Engineer: The target is a GST N-terminal domain-containing protein from a Clostridia bacterium. Its site combines helical surface with neighbouring loops, and the binder is a 94-residue minibinder.

Target sequence: MLKLYGTTACPSCRRVLEFARKHNIEVEEKDISTDEQSVKEVLEIGGKRQVPLLVDESANISMYESEEIIDYLKQKYVKEDSLLD

Starting binder: SPVMKVRREALEIIKQLFKEHEKLFNLVFDGSPEQQKKLAEHNKIMDLVGKLEEMVEQSTSLNELLMLKSIVKENKAKLEVIKKEIEELIKAEQ

How do they meet?

Analyst: The binder's first two helices and the loop between them cover target A9 to R15, R49 to P52 and E65 to E67, among other residues. All structures and effects on binding here are computed, not measured, and reflect how a prediction model judges the interface.

Engineer: What does the first candidate, F29N in the binder's loop, do?

Analyst: F29N is predicted to stabilize the complex and becomes the current lead. Phenylalanine rests against target I32 and R49, whereas asparagine finds no lasting partner. Elsewhere, binder D47 gains contact with target P11, while target P52 and T7 lose contacts. These shifts don't readily explain the gain.

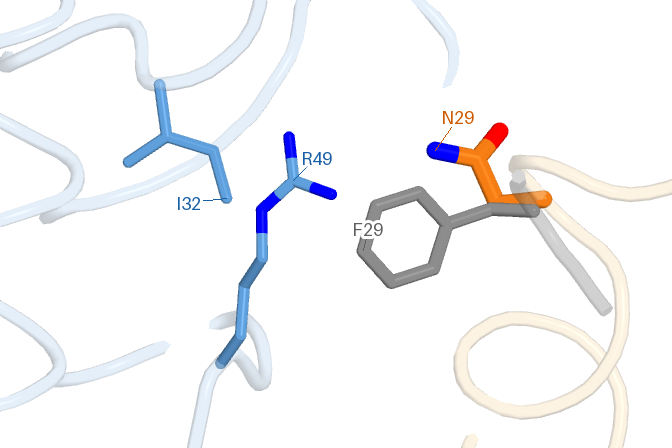
F29N beside target I32 and R49, with the old side chain gray, the new one orange and target residues blue. These views use one predicted model apiece and draw its polar contacts as dashes; the discussion ignores those that don't recur across predictions.

Engineer: And E53Q, in the second helix?

Analyst: This replacement is predicted to destabilize the complex greatly. Glutamate forms a salt bridge with target R15, and the similarly sized but neutral glutamine offers only a hydrogen bond. That suggests the negative charge matters.

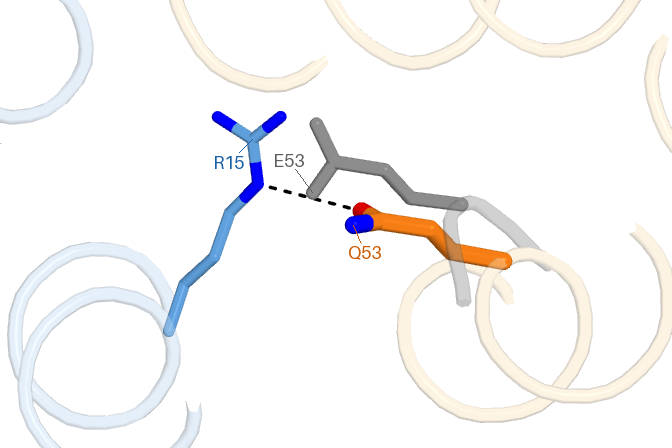
E53Q beside target R15.

Engineer: What about F25L, in the first helix?

Analyst: F25L is predicted to destabilize the complex. The ring lies across target A9, C10, P11 and V51, while leucine only grazes V51. Binder N26 also loses its hydrogen bond to the target backbone. Leucine seems too small to span this patch.

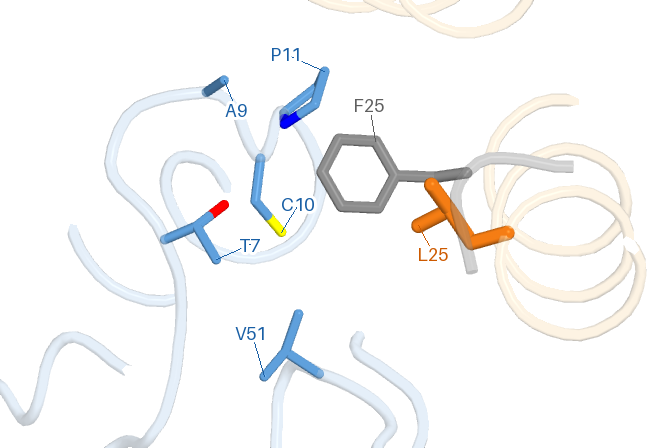
F25L among target T7, A9, C10, P11 and V51.

Engineer: How does N26F fare next door?

Analyst: It is predicted to destabilize the complex. Asparagine touches target Q50 and hydrogen bonds to the backbone of V51. Phenylalanine spreads over target K48, R49 and Q50 but cannot make that bond, and binder E57 loses its salt bridge to target K22. Broader packing apparently fails to compensate.

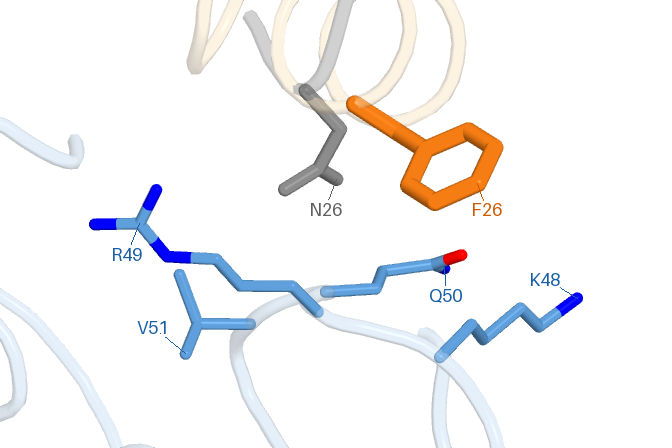
N26F beside target K48, R49, Q50 and V51.

Engineer: What happens with F18V, earlier in that helix?

Analyst: Strong destabilization of the complex is predicted. Phenylalanine contacts target S12 and R15, but valine reaches only R15. Binder K15 also loses its salt bridge to target E67, and binder E22 a hydrogen bond to target S12. The large ring may help seat its neighbours.

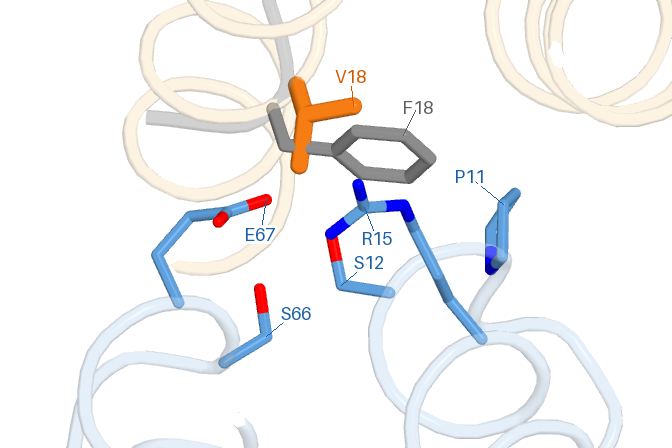
F18V with target P11, S12, R15, S66 and E67.

Engineer: And N43H, in the second helix?

Analyst: This candidate is predicted to destabilize the complex severely. Like asparagine, histidine hydrogen bonds to the backbone of target A9 and touches P11, and it adds packing against A9. Those contacts don't explain the loss, though rearrangements around target S12 hint that the bulkier ring shifts the fit.

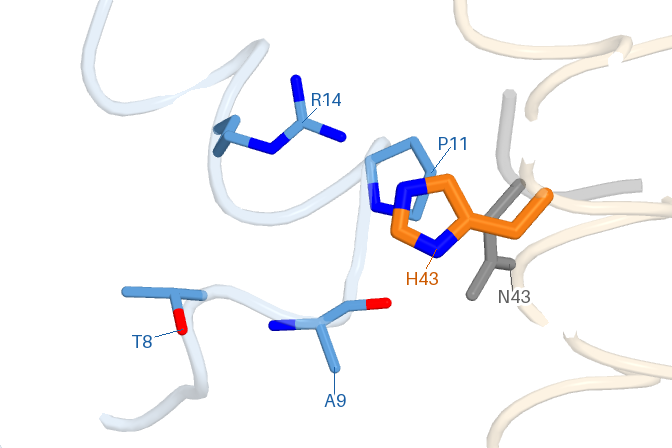
N43H near target T8, A9, P11 and R14.

Engineer: What does E54T do, further along that helix?

Analyst: It is predicted to leave the stability of the complex essentially unchanged, so it is not kept. Glutamate sits near target E18, another negative charge, while threonine makes no consistent contact. Any repulsion there probably costs little.

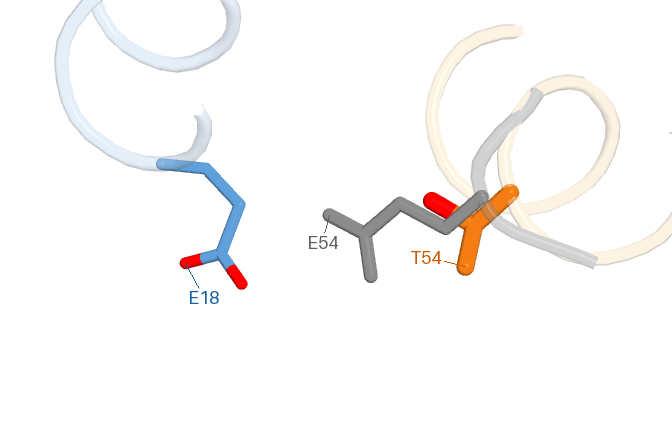
E54T beside target E18.

Engineer: How does E53I compare with the current lead?

Analyst: E53I is predicted to destabilize the complex. Isoleucine leans against target R15 but gives up the salt bridge. Both neutral replacements thus point to the value of the charge, although the contacts don't show why glutamine costs more.

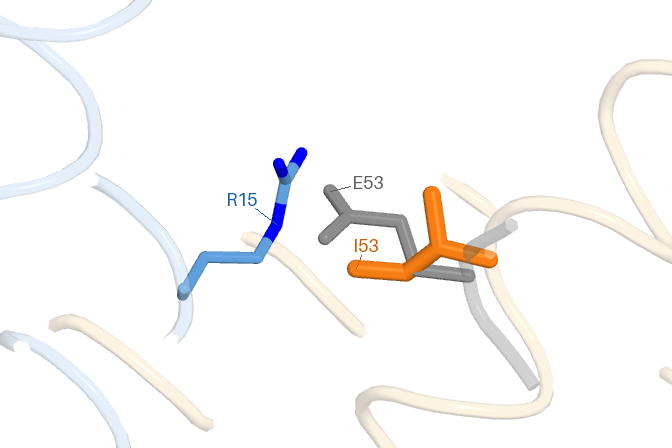
E53I beside target R15.

Engineer: Back in the loop, what about N29M?

Analyst: N29M is predicted to stabilize the complex, and this candidate becomes the current lead. Where asparagine has no regular partner, methionine settles against target R49. Its flexible, nonpolar chain plausibly suits the hydrocarbon stretch of the arginine.

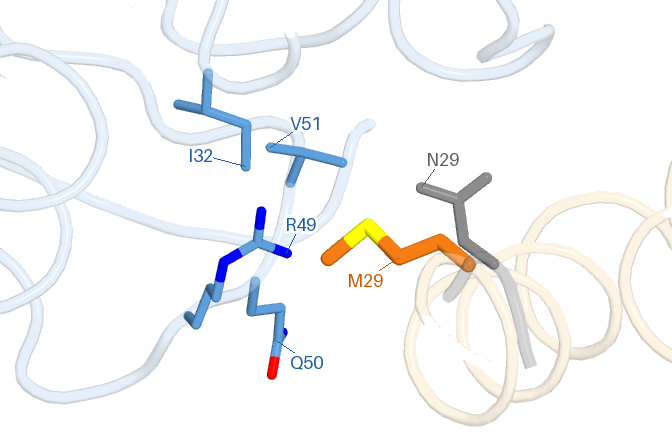
N29M with target I32, R49, Q50 and V51.

Engineer: And N43L, in the second helix?

Analyst: The prediction is a sharply destabilized complex. Leucine keeps the contact with target P11 but loses the hydrogen bond to the backbone of A9, and binder F18, E22 and F25 each lose a contact. Taken with histidine, this suggests the position needs both compactness and a polar group.

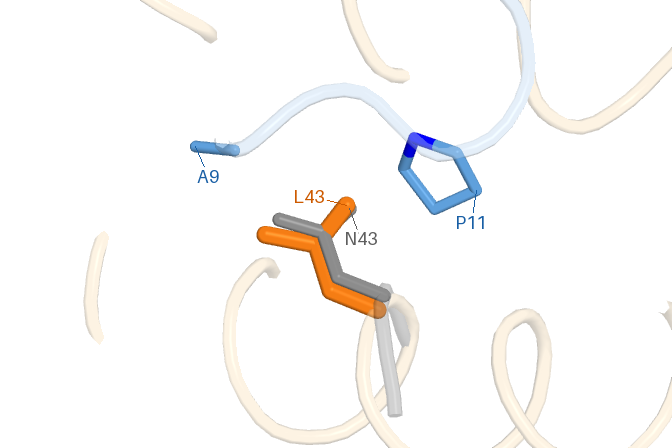
N43L beside target A9 and P11.

Engineer: What follows from M29R in the loop?

Analyst: M29R is predicted to destabilize the complex greatly. Arginine touches target R49 as methionine does, but brings two positive charges together. Repulsion is the likely cause.

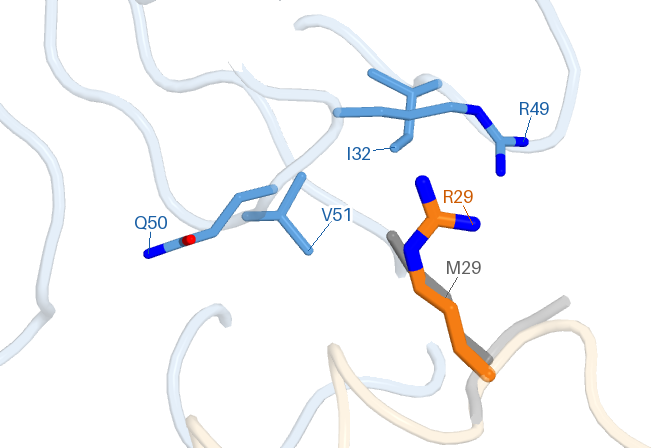
M29R with target I32, R49, Q50 and V51.

Engineer: And M29Y at the same position?

Analyst: Tyrosine is predicted to destabilize the complex, so methionine stays. It retains contact with target R49, adds a hydrogen bond to that residue's backbone and reaches target I32. The extra contacts don't account for the result, but with phenylalanine also outdone here, a rigid aromatic ring may fit less comfortably.

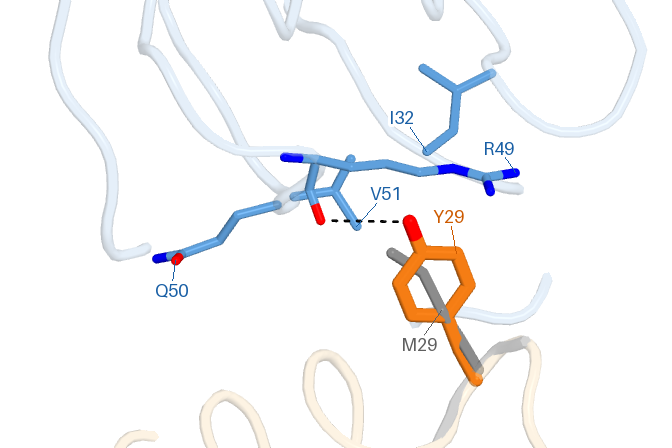
M29Y with target I32, R49, Q50 and V51.

Engineer: What does H21N do in the first helix?

Analyst: It is predicted to stabilize the complex and joins M29 in the current lead. Both side chains rest on target P11. Binder F18 trades its packing against target S12 for a hydrogen bond from its own backbone, while binder K15 loses its salt bridge to target E67. Perhaps the smaller residue lets the helix settle more favorably.

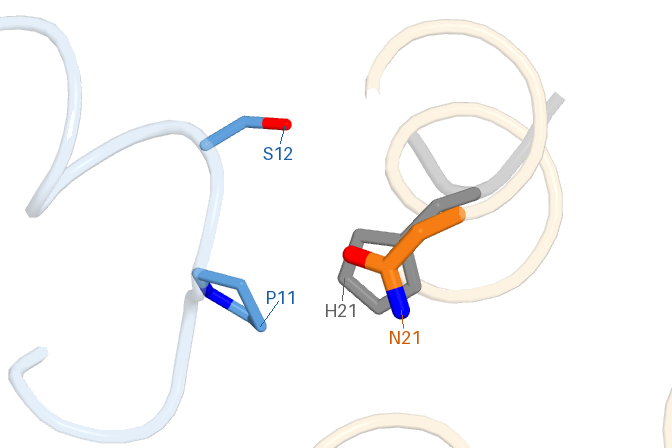
H21N beside target P11 and S12.

Engineer: How about its neighbour, with E22H?

Analyst: That replacement is predicted to destabilize the complex heavily. Glutamate nestles among target S12, P52, E65 and S66, hydrogen bonding to both the backbone and side chain of S66. Histidine touches and bonds only to target E65. Losing the paired bonds probably explains much of the cost.

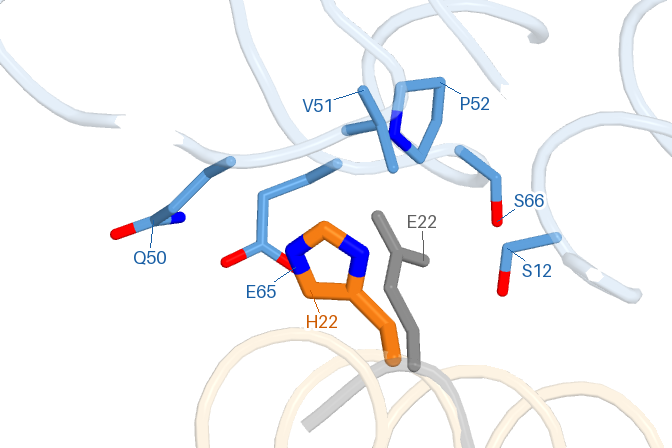
E22H among target S12, Q50, V51, P52, E65 and S66.

Engineer: And E22G?

Analyst: A far less stable complex is predicted. With no side chain, glycine merely brushes target S12 and gives up both bonds to S66. It presumably leaves the pocket empty and may loosen the binder's helix too.

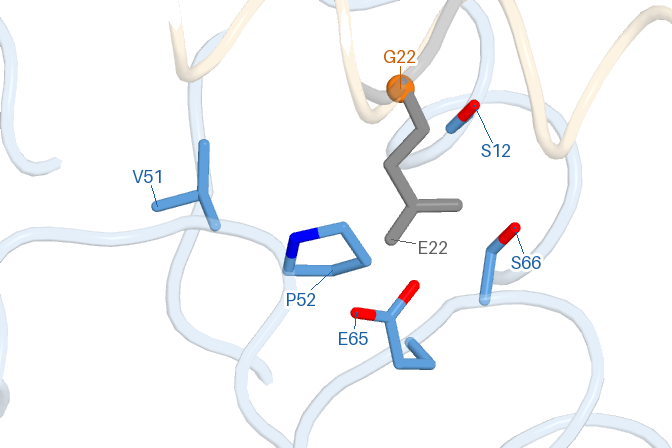
E22G among target S12, V51, P52, E65 and S66.

Engineer: What about N26S, one turn along?

Analyst: N26S is predicted to destabilize the complex strongly. Serine still touches target Q50, but hydrogen bonds to the backbone of R49 instead of V51. Both replacements here lose the bond to target V51, which suggests that asparagine's reach to that particular partner matters.

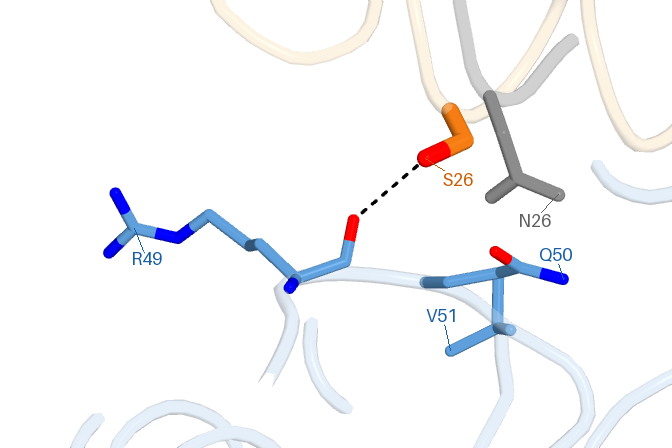
N26S beside target R49, Q50 and V51.

Engineer: How does K15R fare, in the first helix?

Analyst: No appreciable change in the stability of the complex is predicted, and the current lead keeps lysine. Both residues lie against target E67, and arginine adds a salt bridge. That pairing appears to contribute little.

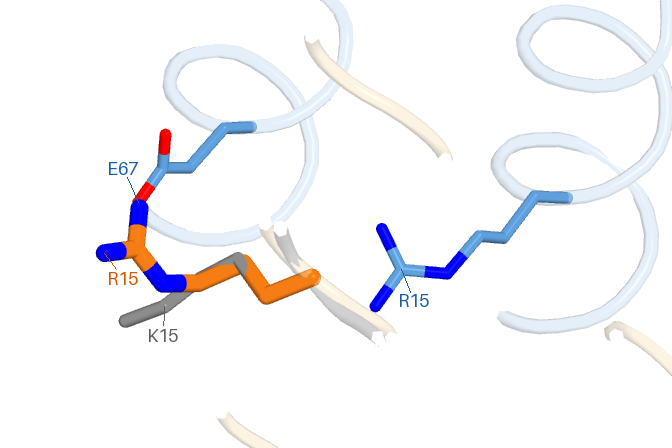
Binder K15R with target R15 and E67.

Engineer: And E22M, in the same helix?

Analyst: E22M is predicted to destabilize the complex greatly. Methionine preserves the packing against target S12, P52, E65 and S66, yet makes neither hydrogen bond to S66. All three replacements lose those bonds and the negative charge, so filling the space seems insufficient.

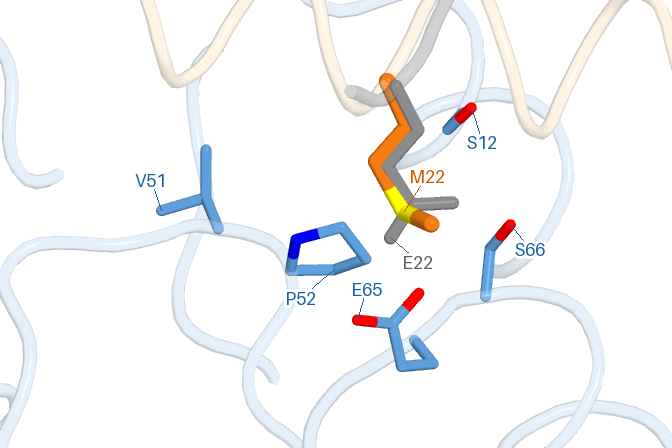
E22M among target S12, V51, P52, E65 and S66.

Engineer: Which design comes out best overall?

Analyst: The one carrying H21N and F29M, the latter reached by way of asparagine. It is predicted to form a much more stable complex than the starting binder, with a confidently modelled interface.

Final binder: SPVMKVRREALEIIKQLFKENEKLFNLVMDGSPEQQKKLAEHNKIMDLVGKLEEMVEQSTSLNELLMLKSIVKENKAKLEVIKKEIEELIKAEQ

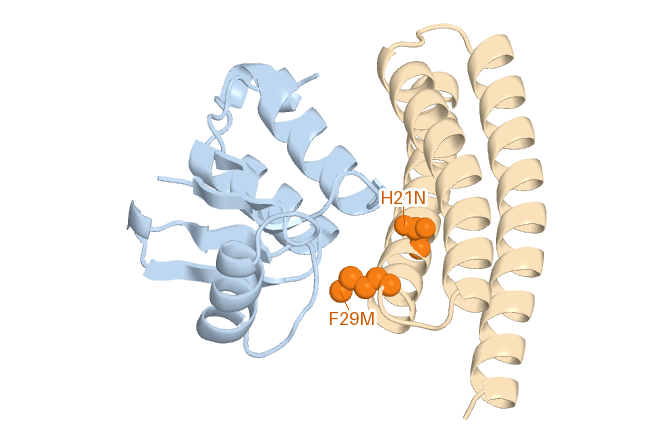
The whole final complex, with the target pale blue, the binder pale orange and the changed side chains, N21 and M29, as orange spheres.

Engineer: So what does this target want from a binder?

Analyst: The predictions favor precisely placed polar groups: binder E22 bonding to target S66, and binder N26 and N43 bonding to the backbone of target V51 and A9, respectively. They also favor large aromatic rings at binder 18 and 25, and a negative charge at 53 facing target R15. Of the residues tried, compact asparagine does best at binder 21, beside target P11, and flexible methionine at 29, beside target R49. Binder 15 and 54 each tolerate the one replacement tried.

The predictions argue against shrinking the two rings, neutralizing binder E53, exchanging the polar anchors, or placing an aromatic ring or especially a positive charge at binder 29. They favor keeping these specific partnerships over simply adding contacts.